Side-chain changes in a minibinder against SirA

The binder covers a mostly helical surface of SirA, the sporulation inhibitor of replication protein from Bacillales. Tyrosines, leucines and isoleucines make this surface largely hydrophobic, with acidic residues along one edge. The binder has 70 residues in three helices.

Target sequence: MRNYYIYLLKEDVAYEYFGKEILIFNLFLEKLQEQSPAHLQILLNQIRYITNPISVIEINRYIEKNLPVEAVYKQNTTEFLYHAANTSKNYSYAKLEIFNRYLKLSSEGSYDAETHFFEVLRKYNSCFLAMDFENRHFGWLNPIKQERYI

Starting binder: MSMLQRLILEAFRQAGRRIGGQVRKGAPLVFAFFQAVSKAIRRHGDDEAATRAEIARLLEEFDRAWAARQ

Predicted structure:
Amino acid sequence: MRNYYIYLLKEDVAYEYFGKEILIFNLFLEKLQEQSPAHLQILLNQIRYITNPISVIEINRYIEKNLPVEAVYKQNTTEFLYHAANTSKNYSYAKLEIFNRYLKLSSEGSYDAETHFFEVLRKYNSCFLAMDFENRHFGWLNPIKQERYI
Amino acid sequence: MSMLQRLILEAFRQAGRRIGGQVRKGAPLVFAFFQAVSKAIRRHGDDEAATRAEIARLLEEFDRAWAARQ
């Protein structure tokens, strides 16, 4: 199972920190590992400062209007699913969950699931940064080319 | 809350007051300031006086950088 946390960065932050994404990733990683409530609040405030909220209504409508393939469908107002099982060899599953400050993509099997969701999301907004904390991978959904493991 | 945590919170409040409502334009500079303050704390350890002095210098640099963007 792969888990991606996708945040919308403020445009000026995305611009000025292009090539310095490790600093952004480390902020989020530090937040996940922090146990002190006072320090956690500092990290959360900084995250709020460098990101924008996501319009749940707008992004839901956009994805529904621009479904990348027939195997992607809306489960409810905040969730989209992808499921493809052609053979035991090409199983692929993903769930996209929409929250106020981030998106969560959970996926299994082949990377087709990520590819479909990342494609529609990069067209919606160019400032999405995807982070896989378990594997320490990160990248913009809208570069010229997306890294294959994110 | 520790004394160093209070220093960090106050530094953040001062940076926030300087940019006021211009959060979009100021956010990259506030993030740079956060990085610099975090490094200062790691450098000085438990030396509160040295930490206060470096945060004060960093805030002066912030003011110059913010003024240059106006």

All structures and binding outcomes here come from a predictive model, not from measurement. Each mutant is made from and compared with the working design, the best one so far.

1. The binder's Phe34, in helix 2, rests against the target's Leu27, Leu43 and Gln46. Is predicted binding preserved, improved or reduced following Phe34Leu? Reduced, so Phe34 stays. The model cannot place the mutant reliably, leaving its contacts unknown. In this pose, the smaller leucine may fall short of the two target leucines.

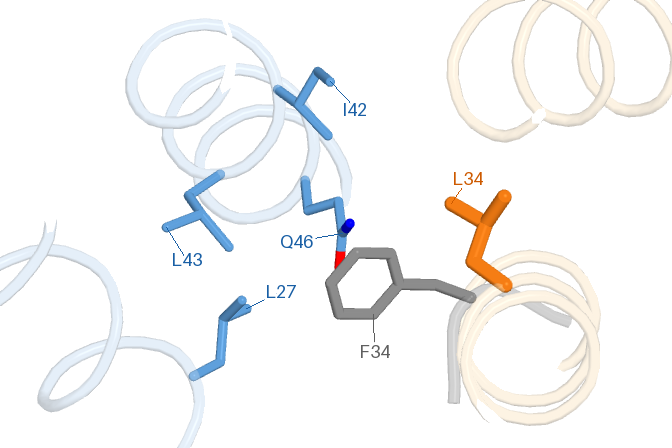
Phe34Leu, with the old side chain in gray, the new one in orange, and the target's Leu27, Ile42, Leu43 and Gln46 in blue. Throughout, dashed lines are the polar contacts of just the one model drawn; the text goes by what most predictions agree on, which may be fewer bonds.

2. The binder's Arg69, in helix 3, forms a salt bridge with the target's Glu16. In which direction, if any, does Arg69Asn move predicted binding? Sharply downward. No dependable pose emerges. Asparagine is short and neutral, so the likely cost is the lost charge pairing at the acidic edge.

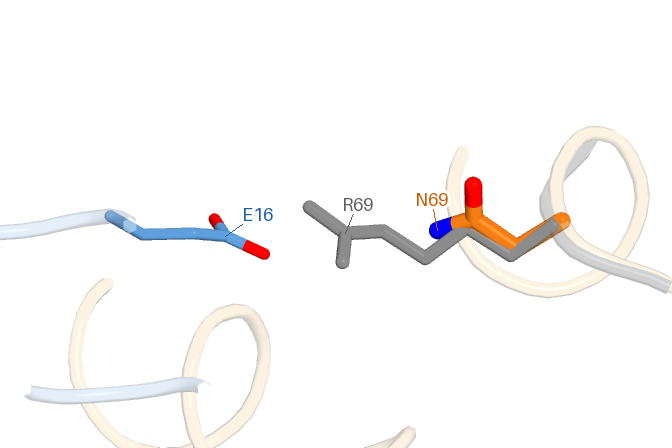
Arg69Asn, laid onto the earlier design's pose, beside the target's Glu16.

3. The binder's Pro28, in helix 2, lies against the target's Asp12, Val13 and Glu16 and has a backbone hydrogen bond to Tyr17. Is there any predicted binding penalty from Pro28His? Yes, a penalty. The mutant's placement is uncertain, but a larger, polar histidine probably fits poorly where the compact proline ring sits.

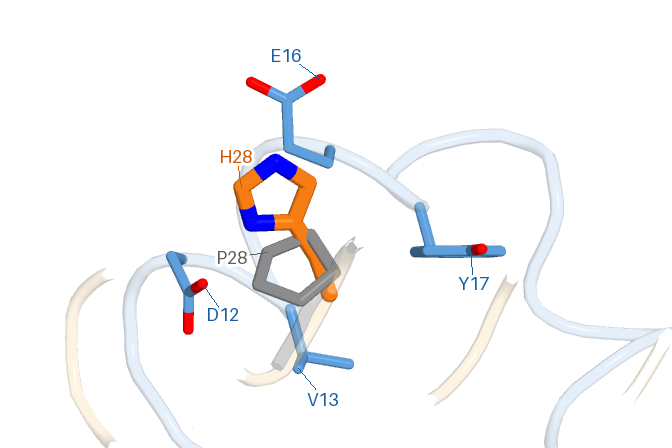
Pro28His with the target's Asp12, Val13, Glu16 and Tyr17.

4. The binder's Gln5, in helix 1, hydrogen-bonds to the target's Ser36 and touches Ala38. If Gln5Leu is the only difference from the working design, does predicted binding remain the same? No, it decreases greatly. The model settles on no clear arrangement. Leucine's side chain cannot form the hydrogen bond, which may matter while the binder sits in this pose.

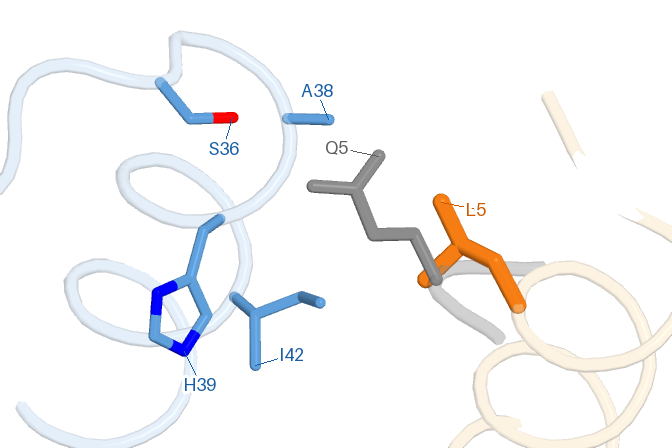
Gln5Leu, laid onto the earlier design's pose, near the target's Ser36, Ala38, His39 and Ile42.

5. The binder's Leu4, in helix 1, has no consistent contact with the target. Does Leu4Pro preserve, improve or reduce modelled binding? It improves it, and Pro4 enters the working design. Proline makes no lasting contact either. Elsewhere, the binder's Gln35 now meets the target's Leu23, while the binder's Phe34 leaves the target's Leu27. These contacts do not clearly explain the gain, though a helix often tolerates proline in its first turn, and a compact residue may suit this spot.

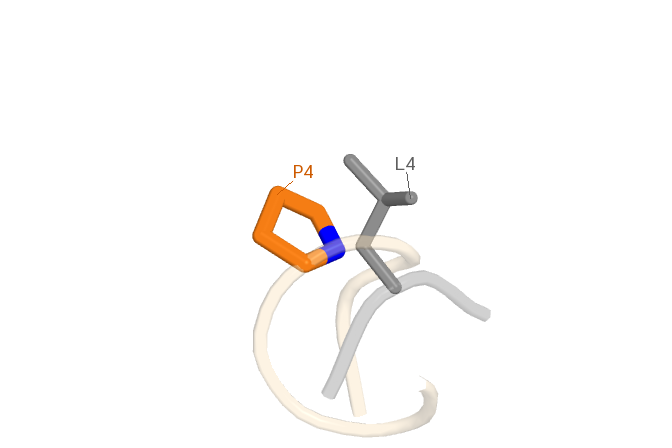
Leu4Pro, with no target residue close enough to be drawn.

6. The binder's Ala27, in helix 2, touches the target's Tyr49. Which way, if at all, does computed binding move with Ala27Trp? Steeply downward. The mutant has no trustworthy pose to inspect. Tryptophan's broad, rigid rings plausibly cannot fit the space around alanine's methyl group.

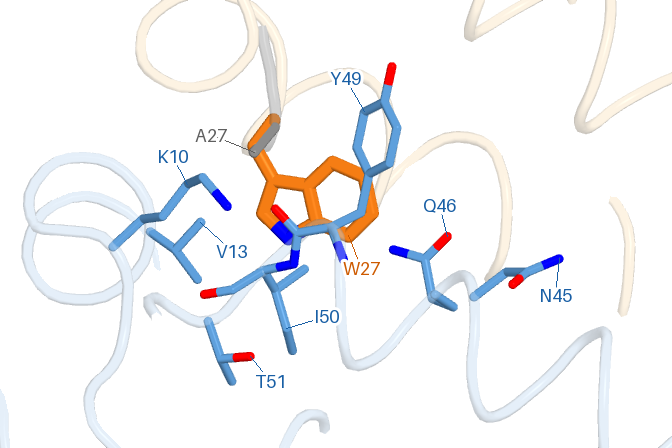
Ala27Trp, laid onto the earlier design's pose, among target residues including Lys10, Val13, Gln46 and Tyr49.

7. The binder's Ala27 therefore still sits against the target's Tyr49. Does Ala27Arg carry a predicted binding penalty? None; it brings a large bonus and is carried forward. Arg27 forms a salt bridge with the target's Asp12 and lies along Lys10, Val13 and Tyr49, despite sharing a positive charge with Lys10. Its flexible chain can probably reach the acidic edge without the crowding expected of tryptophan. The pose also shifts: the binder's Arg42 gains salt bridges to the target's Glu30 and Glu34, and the binder's Phe34 meets the target's Tyr49 as the binder's Val23 leaves it. The binder's Gln5 parts from the target's Ser36 and His39.

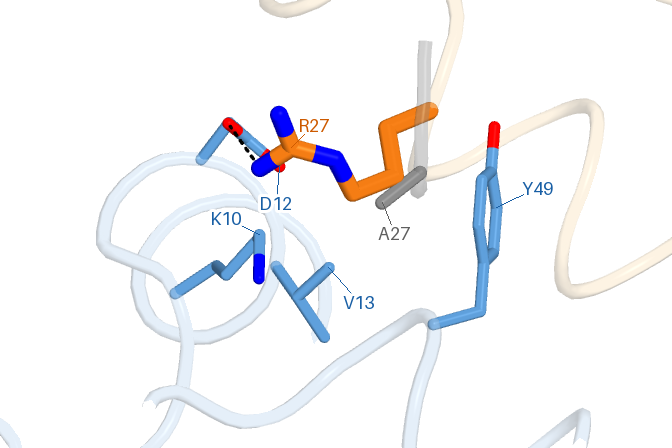
Ala27Arg with the target's Lys10, Asp12, Val13 and Tyr49.

8. The binder's Phe34 now rests on the target's Gln46 and Tyr49. With Phe34Leu as the only difference, is binding expected to stay the same? No, it is predicted to increase, and Leu34 joins the working design. It has a backbone hydrogen bond to the target's Gln46, and the binder's Phe31 gains contact with the target's Tyr49. The same change is harmful in mutant 1, so the surroundings seem decisive: in the shifted pose, a smaller residue may give the Phe31 ring room to settle.

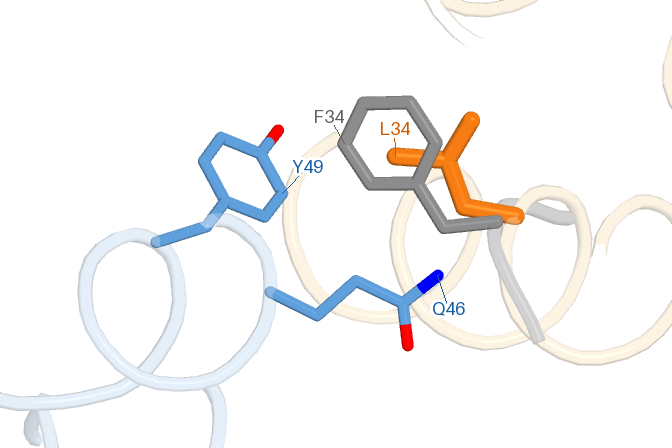
Phe34Leu beside the target's Gln46 and Tyr49.

9. The binder's Phe31, in helix 2, nestles among the target's Tyr17, Leu27, Tyr49 and Ile50. Is predicted binding preserved, improved or reduced after Phe31Val? Greatly reduced. The model finds no convincing placement. Valine is hydrophobic but probably much too short to span this cluster of aromatic and aliphatic side chains.

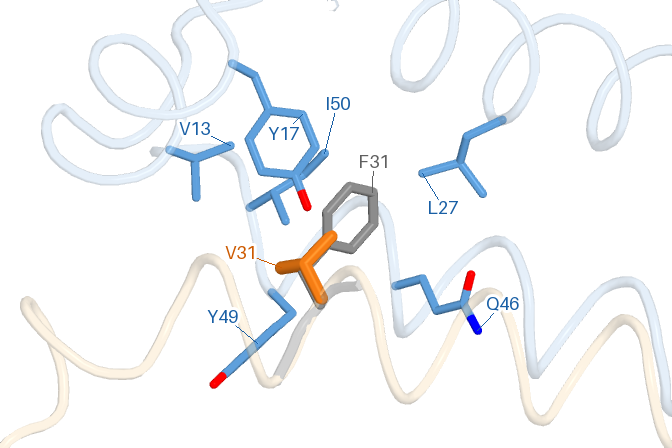
Phe31Val, laid onto the earlier design's pose, among target residues including Tyr17, Leu27, Tyr49 and Ile50.

10. The binder's Ile8, in helix 1, leans on the target's Ile42. In which direction, if any, does Ile8Met shift predicted binding? Neither way to speak of, so Ile8 stays. Methionine keeps the same contact, although the binder's Leu34 loses its hydrogen bond to the target's Gln46. Either hydrophobic side chain appears adequate here.

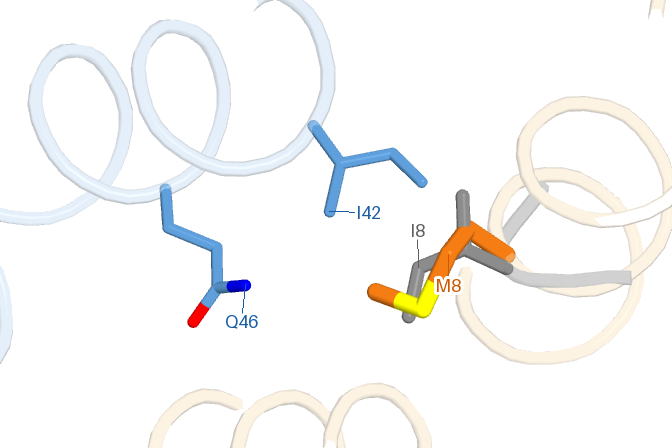
Ile8Met near the target's Ile42 and Gln46.

11. The binder's Ala68, in helix 3, makes no regular contact with the target. Is any binding penalty predicted for Ala68Arg? None, and no real bonus either, so Ala68 remains. Arginine also finds no stable partner, which suggests that added positive charge does little unless it reaches an acidic group.

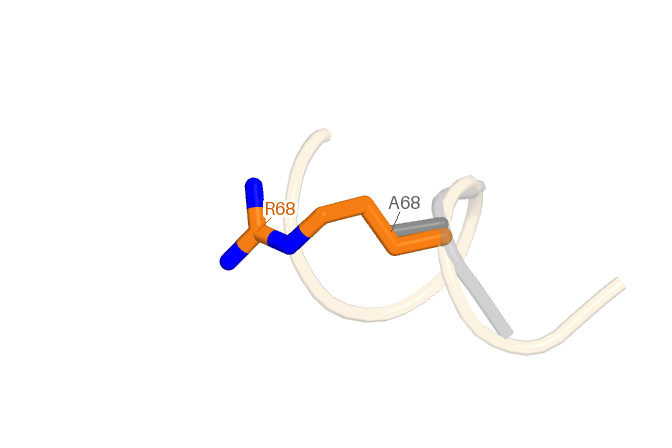
Ala68Arg, with no target residue near enough to be shown.

12. The binder's Pro4 now just grazes the target's His39 and Ile42. If Pro4Ala is the sole change, does modelled binding remain the same? Yes, about the same, and Pro4 is retained. Alanine brushes the same two residues. The benefit in mutant 5 may thus owe more to removing leucine's bulk than to anything special about proline.

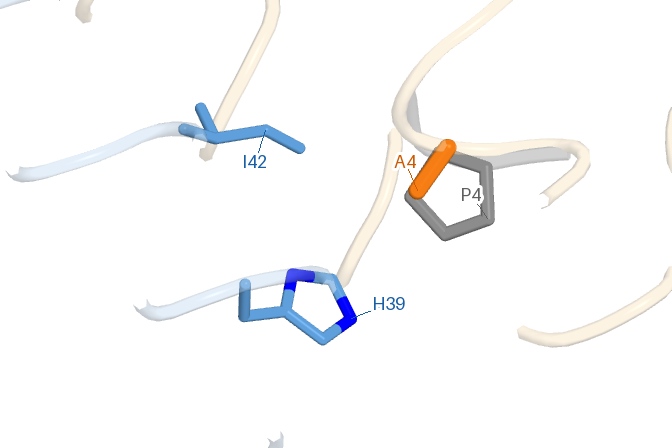
Pro4Ala near the target's His39 and Ile42.

13. The binder's Phe12, in helix 1, lies against the target's Tyr49. Does Phe12Trp leave predicted binding preserved, improved or reduced? Roughly preserved, so Phe12 stays. Tryptophan keeps that contact and also reaches the target's Asn45. However, the binder's Phe31 loses the target's Tyr49, and the binder's Leu34 loses its hydrogen bond. Gains and losses may cancel.

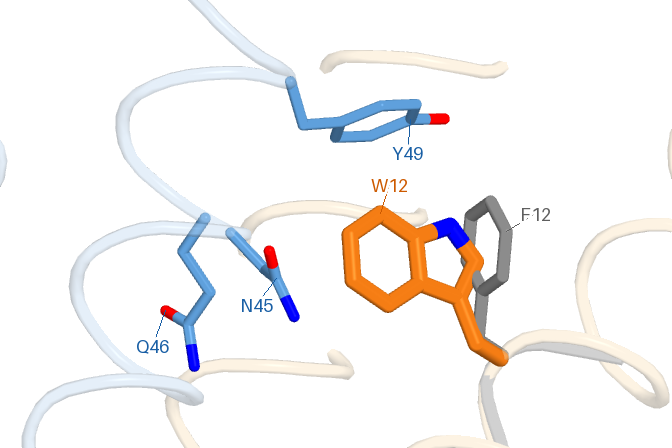
Phe12Trp with the target's Asn45, Gln46 and Tyr49.

14. The binder's Phe31 still contacts the target's Tyr17, Leu27, Tyr49 and Ile50. Which way, if either, does computed binding go with Phe31Leu? Far downward. Of those four partners, leucine keeps only Tyr17 and Ile50. The target's Gln46 gains a hydrogen bond from the binder's Ser38 and loses the one with the binder's Leu34. Together with the valine mutant, this suggests that the site needs the reach and flat face of an aromatic ring.

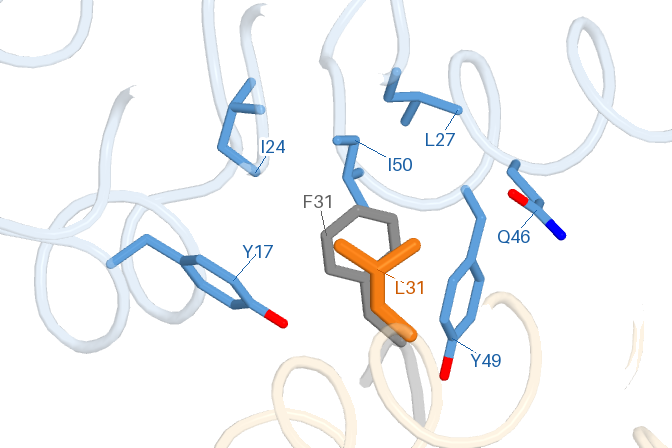
Phe31Leu among target residues including Tyr17, Leu27, Tyr49 and Ile50.

15. The binder's Ala32, in helix 2, only skims the target's Tyr17. Does Ala32Ile bring any penalty in predicted binding? Yes, it does. Isoleucine makes fuller contact with that tyrosine, but the binder's Phe31 loses touch with the target's Tyr49. The branched side chain may nudge its neighbour out of position, and it also suits a helix less well than alanine.

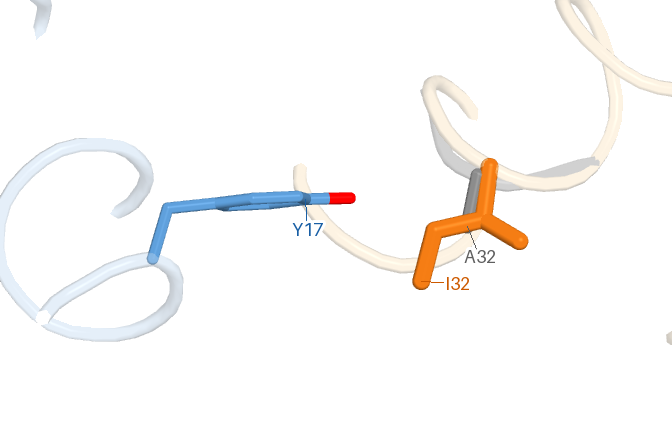
Ala32Ile beside the target's Tyr17.

16. The binder's Pro4 remains at the fringe of the target's His39 and Ile42. With Pro4Met as the only change, does predicted binding hold steady? No, it decreases. Methionine presses against both residues, but the binder's Arg24, Phe31 and Leu34 lose their respective interactions with the target's Asp12, Tyr49 and Gln46. A long side chain here may disturb the seating of helix 2, consistent with proline and alanine faring better than leucine and methionine.

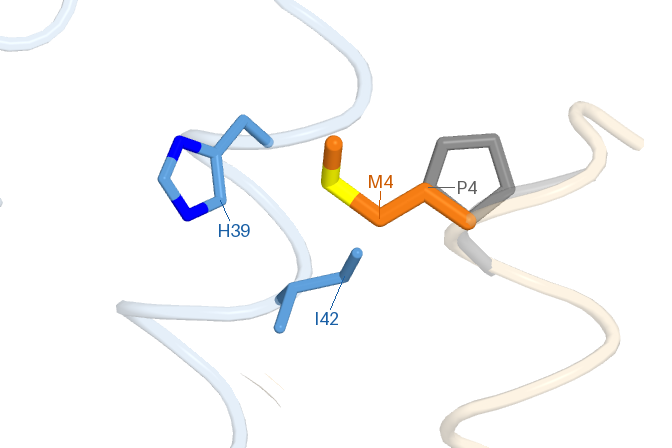
Pro4Met with the target's His39 and Ile42.

17. The binder's Gln5 now touches only the target's Ala38. Is modelled binding preserved, improved or reduced following Gln5Leu? Essentially preserved, and Gln5 is kept. Leucine meets the target's Gln41, while the binder's Pro4 picks up the target's Ala38. Unlike in mutant 4, there is no hydrogen bond to the target's Ser36 to lose, which probably explains the tolerance.

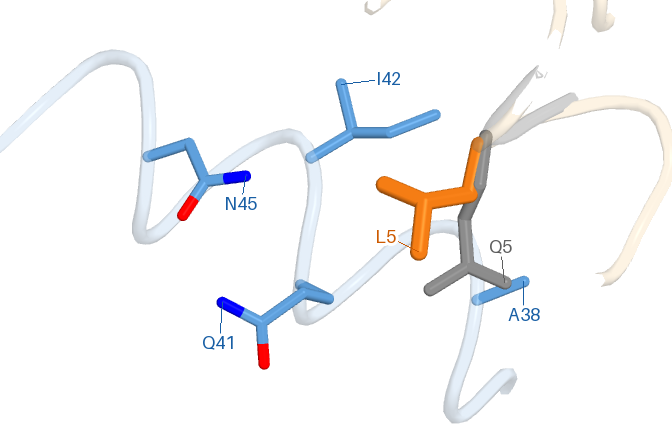
Gln5Leu near the target's Ala38, Gln41, Ile42 and Asn45.

The best design overall is mutant 8, which carries Leu4Pro, Ala27Arg and Phe34Leu. It is predicted to bind far better than the starting design, and its interface is modelled with confidence.

Final binder: MSMPQRLILEAFRQAGRRIGGQVRKGRPLVFAFLQAVSKAIRRHGDDEAATRAEIARLLEEFDRAWAARQ

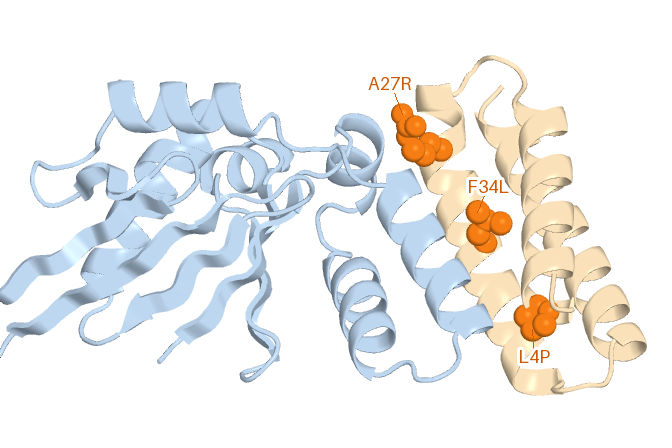
The whole final complex, with the target in pale blue, the binder in pale orange, and the side chains that differ from the start as orange spheres.

Against this surface of SirA, the predictions favor an interface carried mainly by the binder's helix 2. At its centre, they favor phenylalanine at binder position 31, spanning the target's Tyr17, Leu27, Tyr49 and Ile50. At the acidic edge, they favor a compact proline at binder position 28 and long, positive arginines at 27 and 69, paired with the target's Asp12 and Glu16. The binder's Arg42 adds a salt bridge to the target's Glu34, though no mutant tests it directly.

Around these anchors, the model prefers small residues at binder positions 4 and 32, and leucine at 34 once Pro4 and Arg27 are present. Other binder positions are more forgiving: 8 accepts isoleucine or methionine, 12 accepts phenylalanine or tryptophan, and 5 accepts leucine in the shifted pose.

The predictions argue against shrinking the binder's Phe31, replacing Arg69 with a short neutral residue, or putting tryptophan at 27 or histidine at 28. They also disfavor extra bulk at binder positions 4 and 32, where a new local contact comes with losses elsewhere in the interface.